Side-chain choices for a minibinder against an Armatimonadota nucleotidyltransferase family protein

An aspartate on a loop, with a proline a little way to either side, is the lone acidic residue in a binding site rich in nonpolar side chains. The site belongs to our target, a nucleotidyltransferase family protein from Armatimonadota, and the binder is a 67-residue minibinder. All structures and binding outcomes here are predictions from modeled interfaces, not measurements.

Target sequence: MAGKIEFRELLEALTRHRVRMVVIGGVAMVLHGSSHLTRDLDIAYGRNDENLKALVEALAPYSPRLRGAPEDLPFRWDARTLKAGLNFTLATSVGDVDVLGDAPGAPPFEEMLAHALDVDLGAMKVPIASLDDLIRMKRAAGRPKDRLHIMELEALKRLLAEG

Starting binder sequence: NPQQDTNPANYAYIQFLKENDKGDIIVVVLRYHIKTKKFQTKEKGSKEPYKILTKKEFEDLARSLVQ

A model of the two together, with the target as the first chain:
């Protein structure tokens, strides 16, 4: 089940190019065992220049565009744009992805990665944000539906602590 | 009122870093409301409402922020 998620080609591309990133949001919750429904892949990414180049190369074959923006809006998926930017809502030919250089409530990227759990999806290993970091991010968002997600994450956390 | 739509799924977003005149790093939000086709910007964390831009103003602003 976890190894058959919708975003397989995106995750394979990120892994193949050795992009330093952590899966966050709904996909991370599902990979921790949540039955949460999710339509988007969210990743946090490291902002050093080498990694920005890797991220550009990983997604470039899939023609990234700003999700929902006019097709004629000039948008360049390149290292200069990523270096100037932080957070991008993308559509690609193989799925939607949000790439976040500064996710609300997240610790600094290297700490998030150090906390992350590597999940084996068969063809690849993917780091997912820890339950603690996911809870921090949901608390920072503060929306009513995030309370339900926090309760679910807290329950998962208690279950794992007992194991 | 497009400035009242708080659902992030209704927008395309880019957030850019910018150095202000004091040398501080600030974040400029550029967003596009998909249904109403309104281009908008503000400084992240500002209490001011989003400023509506023409498409050309939005493109020029984005271009300047990538420099």

In the starting model, the binder's first strand pairs with the target through backbone hydrogen bonds, running from binder Y13, Q15 and L17 to the target stretch between A84 and T89. The binder's second strand and its helix meet the target loop from G68 to P74, where the aspartate, D72, forms a salt bridge with binder K55. Each design is made from the best design so far and compared with it. Replacements are always in the binder.

The first design makes the replacement I14F in the first strand, where isoleucine rests against target L66, F75 and F88. The predicted effect is neutral, and isoleucine stays. The phenylalanine keeps target L66 but trades F75 and F88 for L73, while binder F16 picks up target F88. The larger ring seems to redistribute the packing without improving it.

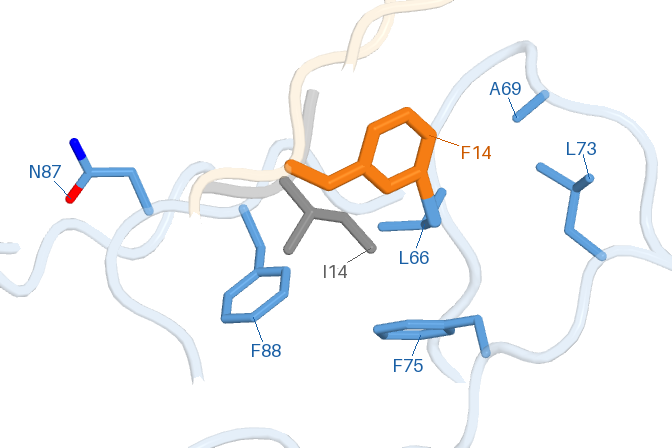
I14F among target L66, L73, F75 and F88, with the old side chain in gray, the new one in orange and target residues in blue. In every panel, a dashed line is a polar contact in that particular model; the description keeps to bonds found in a majority of the models.

Y32A changes a second-strand tyrosine that lies across target G68, A69 and P70. The predicted effect is negative, and the replacement is dropped. The model cannot place this binder reliably, so there are no new contacts to read. A broad ring suits a loop whose small residues leave the backbone exposed, and a methyl group probably cannot cover the same surface.

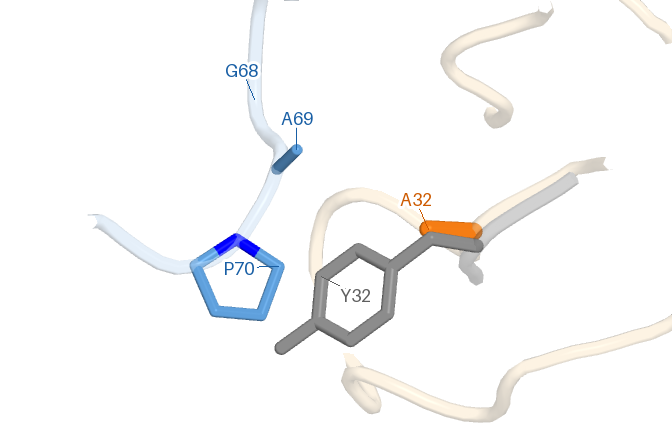
Y32A beside target G68, A69 and P70.

On the binder's helix, E59M replaces a glutamate that touches target L73 and P74. This has a negative predicted effect, so glutamate remains. The bound arrangement is uncertain and offers no explanation. Methionine might seem a natural partner for leucine and proline, but nonpolar character alone is apparently not enough here.

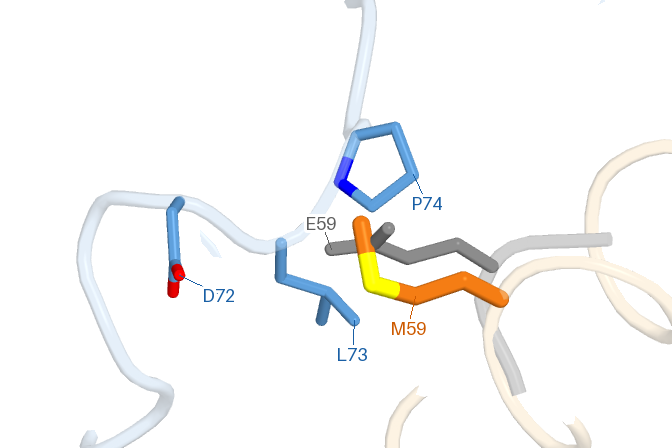
E59M near target D72, L73 and P74.

One position earlier, F58M alters the phenylalanine that leans on target L73. The predicted effect is strongly negative, and F58 is kept. No dependable complex emerges, so the reason is a guess: a flexible methionine may be a poor substitute for a rigid ring, both against the target leucine and within the binder's own fold.

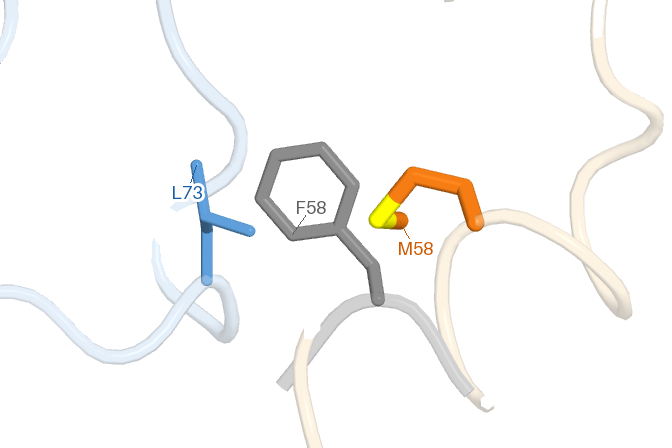
F58M next to target L73.

Back in the first strand, F16V replaces a ring that covers target A84 and G85. Here too the predicted effect is strongly negative, and the design is set aside. Its position on the target is unresolved. Alanine and glycine offer little side chain of their own, so the binder presumably has to supply the reach, and valine may be too short.

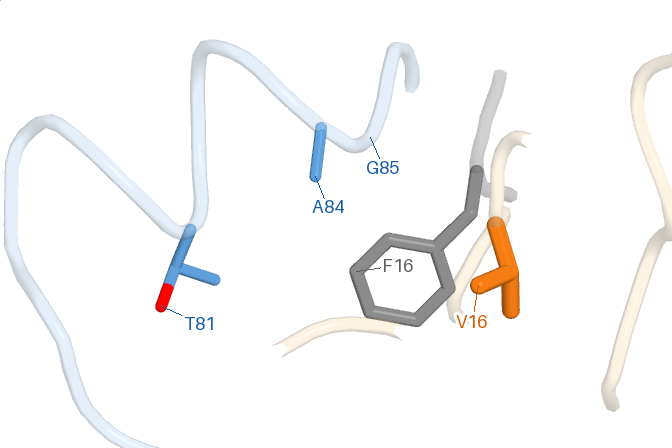
F16V with target T81, A84 and G85.

A12I enlarges a first-strand alanine that contacts target A69. The predicted effect is negative, leaving the starting sequence as the best design so far. Without a trustworthy model of the complex the cause is open, though a branched side chain could crowd the place where the strand meets the target loop.

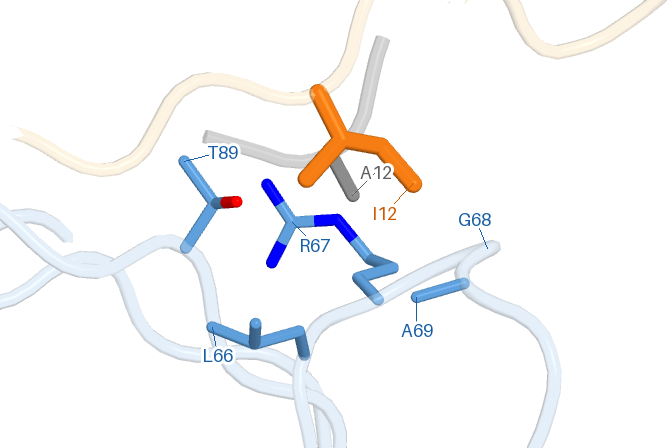
A12I near target L66, R67, G68, A69 and T89.

The next design carries A62L, at a helix position where alanine has no consistent contact with the target. The predicted effect is strongly positive, and this becomes the best design so far. Leucine reaches target P74 and F75, probably filling nonpolar space that alanine leaves empty. Elsewhere, binder F39 meets target P70 and binder R63 meets target P74, while binder A12 leaves target A69. Binder E59 now sits close to target D72, which carries the same charge.

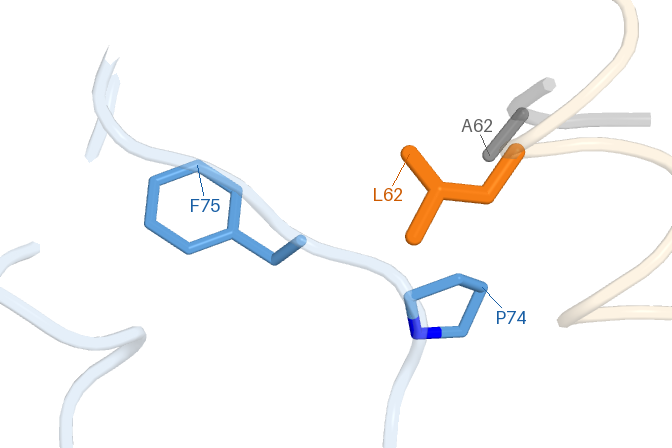
A62L beside target P74 and F75.

I14V+Q15E changes neighbors in the first strand. The isoleucine touches target L66, F75 and F88, while the glutamine pairs its backbone with target L86 and N87 and makes a further hydrogen bond to N87. Together they have a positive predicted effect, and both are carried forward with A62L. Valine keeps L66 and F88 but gives up F75, glutamate preserves the glutamine's contacts, and binder F16 gains target T81. The strand may settle more comfortably, but neither replacement can be credited alone.

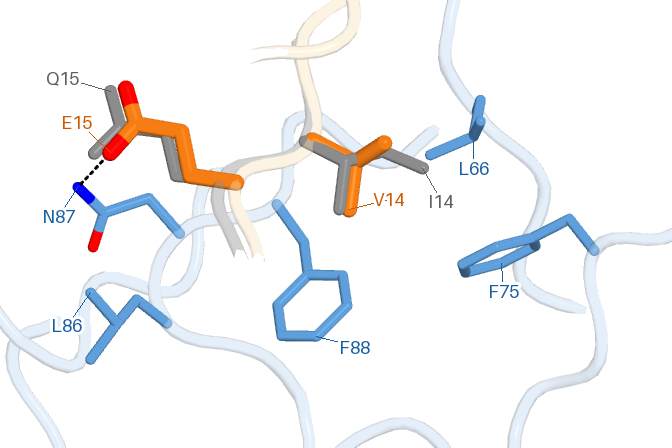
I14V+Q15E with target L66, F75, L86, N87 and F88.

Further along that strand comes L17D. The leucine makes a backbone hydrogen bond with target A84 and lies against target L86. The predicted effect is negative by a wide margin, so leucine stays. Aspartate shows the same contacts, which therefore do not explain the result. A likely cost is stripping water from a charged group to hold it beside a nonpolar side chain.

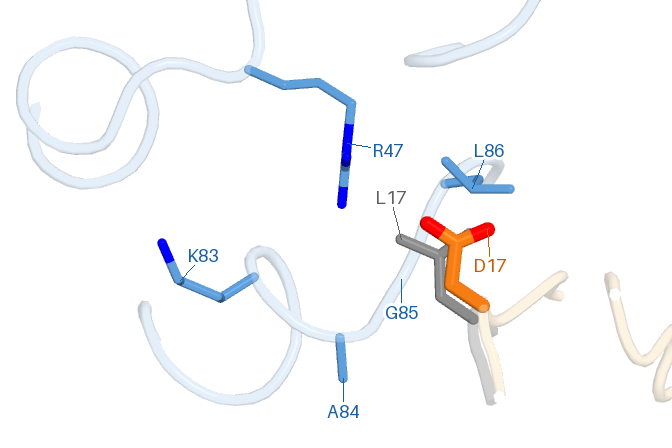
L17D near target R47, K83, A84, G85 and L86.

P8Y falls in the loop before the first strand, where proline only grazes target R143. The predicted effect is neutral, and the replacement is not kept. The new tyrosine rests on target T89 while binder Y13 loses its packing there, so one contact may simply substitute for another.

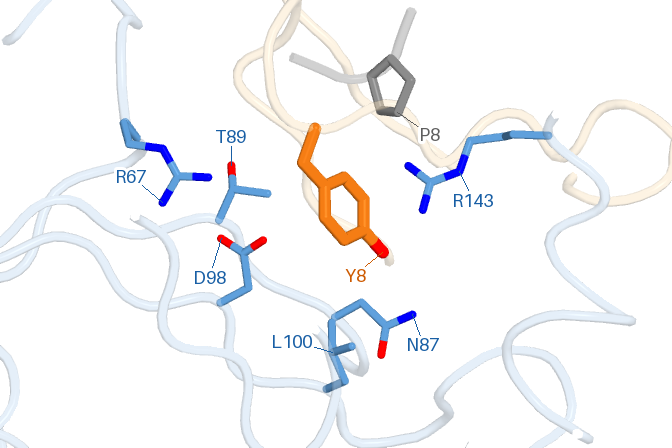
P8Y with target residues including T89 and R143.

Y13L+F16I swaps two first-strand rings for aliphatic side chains. Binder Y13 hydrogen-bonds to and lies against target T89, and binder F16 covers target T81, A84 and G85. For the pair, the predicted effect is negative, and both rings are retained. Leucine preserves the T89 contacts, but isoleucine loses T81 and only brushes A84 and G85. Contacts along the helix also shift, with binder L62 moving from target F75 to L73. Lost coverage at position 16 would agree with F16V, although Y13L may contribute.

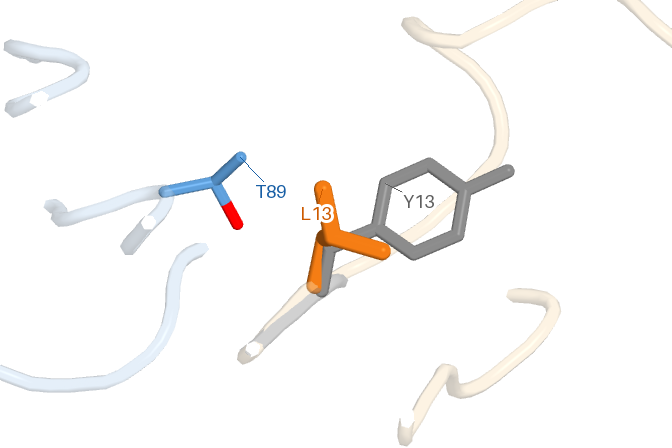
Y13L next to target T89.

On the helix, F58V+E59R replaces the phenylalanine against target L73 and the glutamate that touches target P74 near D72. The predicted effect is strongly negative, and neither is adopted. Arginine does form a salt bridge with D72, yet valine hardly reaches L73, binder F16 loses target T81 and G85, and binder L62 loses target F75. Given F58M, the missing ring is the likelier cause, but the arginine's own effect cannot be separated out.

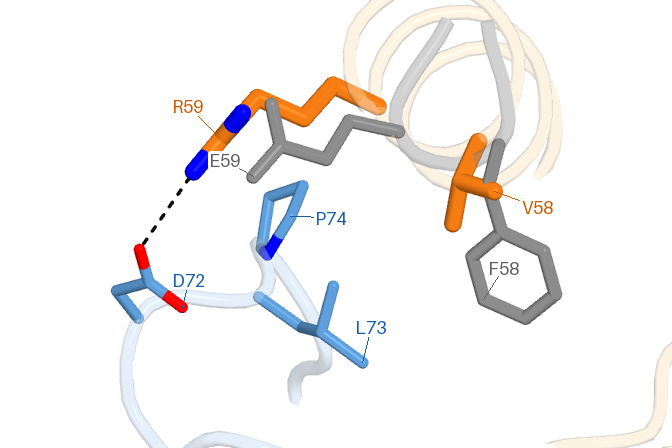
F58V+E59R beside target D72, L73 and P74.

E15Y revisits the strand glutamate that pairs with the backbone of target L86 and N87 and also hydrogen-bonds to N87. The prediction is essentially unchanged, so glutamate remains. Tyrosine loses that extra hydrogen bond but keeps the backbone pairing and the packing against N87, suggesting that the backbone does most of the work here.

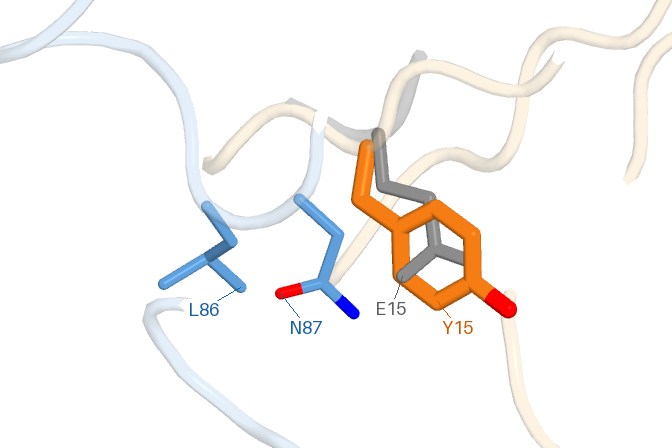
E15Y with target L86 and N87.

In the third strand, F39L changes a phenylalanine that sits against target P70. A negative predicted effect follows, and F39 stays. Leucine makes no lasting contact with the target. Aromatic rings stack well on proline, and the shorter side chain probably cannot span the gap.

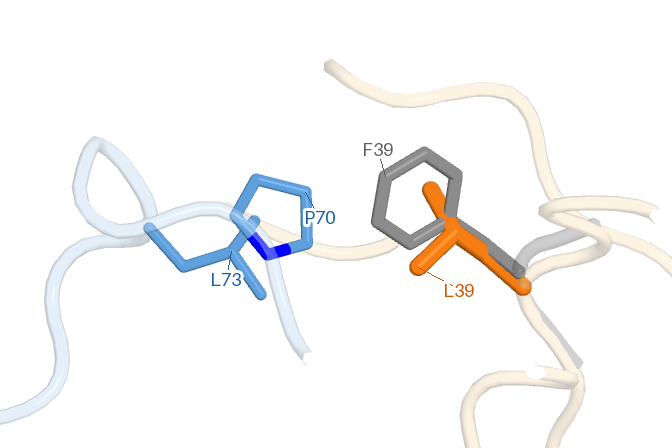
F39L near target P70 and L73.

L17V returns to the leucine that bonds with the backbone of target A84 and touches target L86. This time the predicted effect is neutral, and the best design so far is unchanged. Valine keeps both interactions, and binder P8 settles against target R143. Read alongside L17D, this suggests that nonpolar character matters more than exact size at position 17.

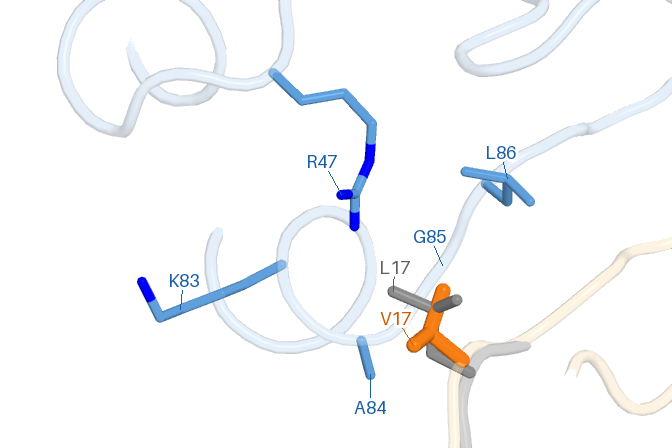
L17V near target R47, K83, A84, G85 and L86.

V14T puts a hydroxyl group on the strand position where valine contacts target L66 and F88. There is no appreciable predicted effect, and valine is retained. Threonine keeps L66 and hydrogen-bonds to the backbone of target N87. Binder F16 takes over target F88, and binder Y13 stops packing against target T89. The new polar bond may roughly repay the lost packing.

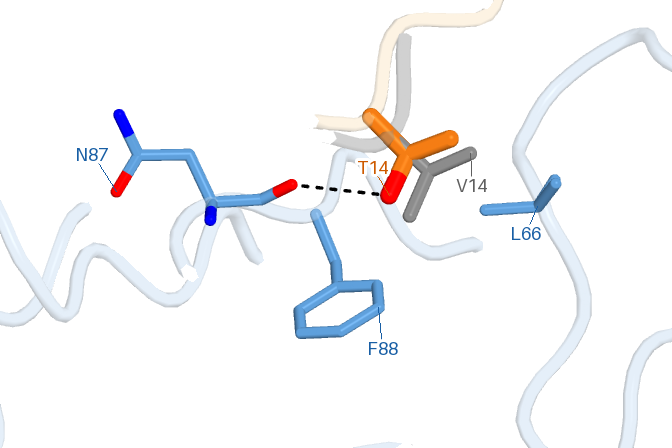
V14T among target L66, N87 and F88.

I34H alters a binder loop residue that lies on target G68. The predicted effect is again neutral, so isoleucine stays. Histidine holds the G68 contact and adds a hydrogen bond to the backbone of target R67. Such a bond may gain little if both partners would otherwise bond with water.

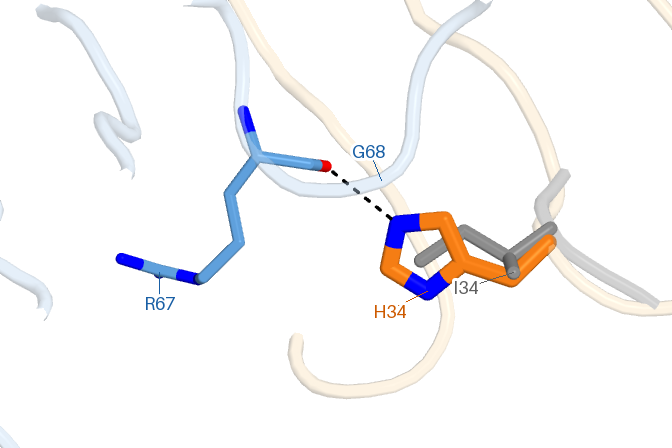
I34H beside target R67 and G68.

V14L+L62Y enlarges both the strand valine on target L66 and F88 and the helix leucine on target P74 and F75. The combined predicted effect is negative, and the pair is discarded. Both positions keep their partners, while L14 adds target F75 and Y62 hydrogen-bonds to target T81. However, binder F39 comes away from target P70, a contact also lost with F39L. The added bulk may disturb the fit against the loop, though either replacement could be responsible.

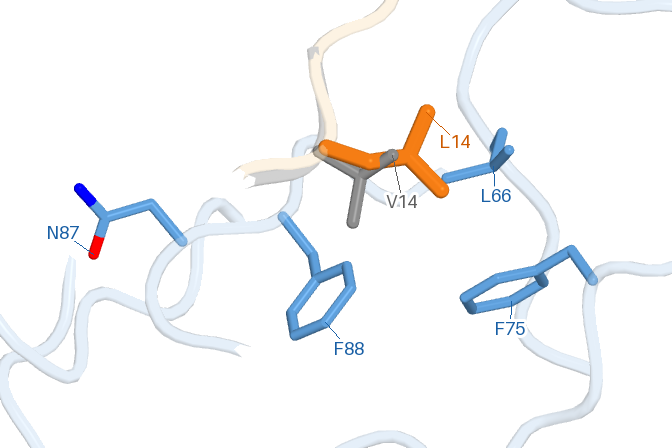
V14L among target L66, F75, N87 and F88.

E59Y replaces the helix glutamate that touches target P74 and lies near target D72. The predicted effect is positive, and the replacement is kept. Tyrosine hydrogen-bonds to D72 and lies along target D72, L73 and P74. Binder L62 shifts from target F75 to L73, and binder Y13 loses its packing on target T89. Relief of charge repulsion may help, but E59M also removes the charge and fares worse, albeit in the starting sequence. The ring and its hydroxyl therefore probably matter too.

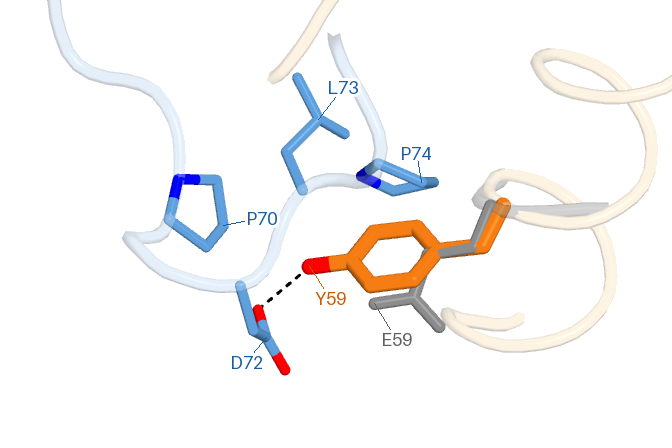
E59Y with target P70, D72, L73 and P74.

The best design overall is I14V+Q15E+E59Y+A62L. Relative to the start, the predicted effect is strongly positive, and the interface is modeled with confidence.

Final binder sequence: NPQQDTNPANYAYVEFLKENDKGDIIVVVLRYHIKTKKFQTKEKGSKEPYKILTKKEFYDLLRSLVQ

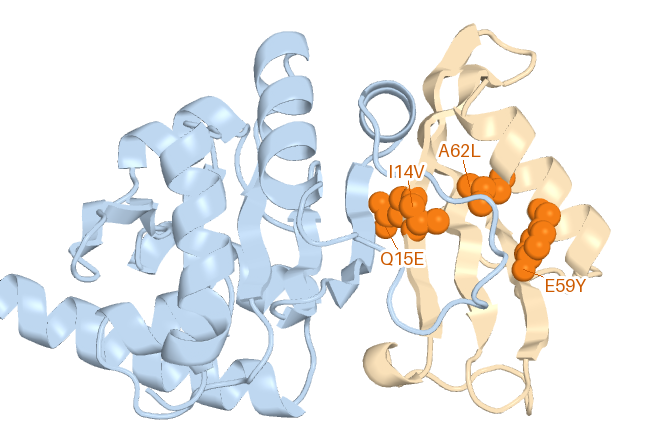
The whole final complex, with the target in pale blue, the binder in pale orange and the side chains that differ from the start as orange spheres.

Against this target, the predictions favor a binder strand whose positions 13, 15 and 17 pair with the target backbone between A84 and T89. Along that strand they favor a small residue at 12, a phenylalanine at 16 to cover target T81, A84 and G85, and a nonpolar residue such as leucine or valine at 17. Binder positions 14 and 15 accept several side chains, and loop positions 8 and 34 tolerate the alternatives tried.

Around the target loop, the predictions favor aromatic rings: binder Y32 over target G68 to P70, binder F39 on target P70, binder F58 on target L73, and binder Y59 offering a hydrogen bond to target D72, which also pairs with binder K55. A leucine at binder position 62, against target P74, gives the largest predicted gain from a single replacement. They disfavor giving up the rings at 16, 32, 39 or 58, placing aspartate at 17 or methionine at 59, and enlarging V14 and L62 together. An added hydrogen bond or salt bridge is not expected to improve binding when the surrounding packing is lost in exchange.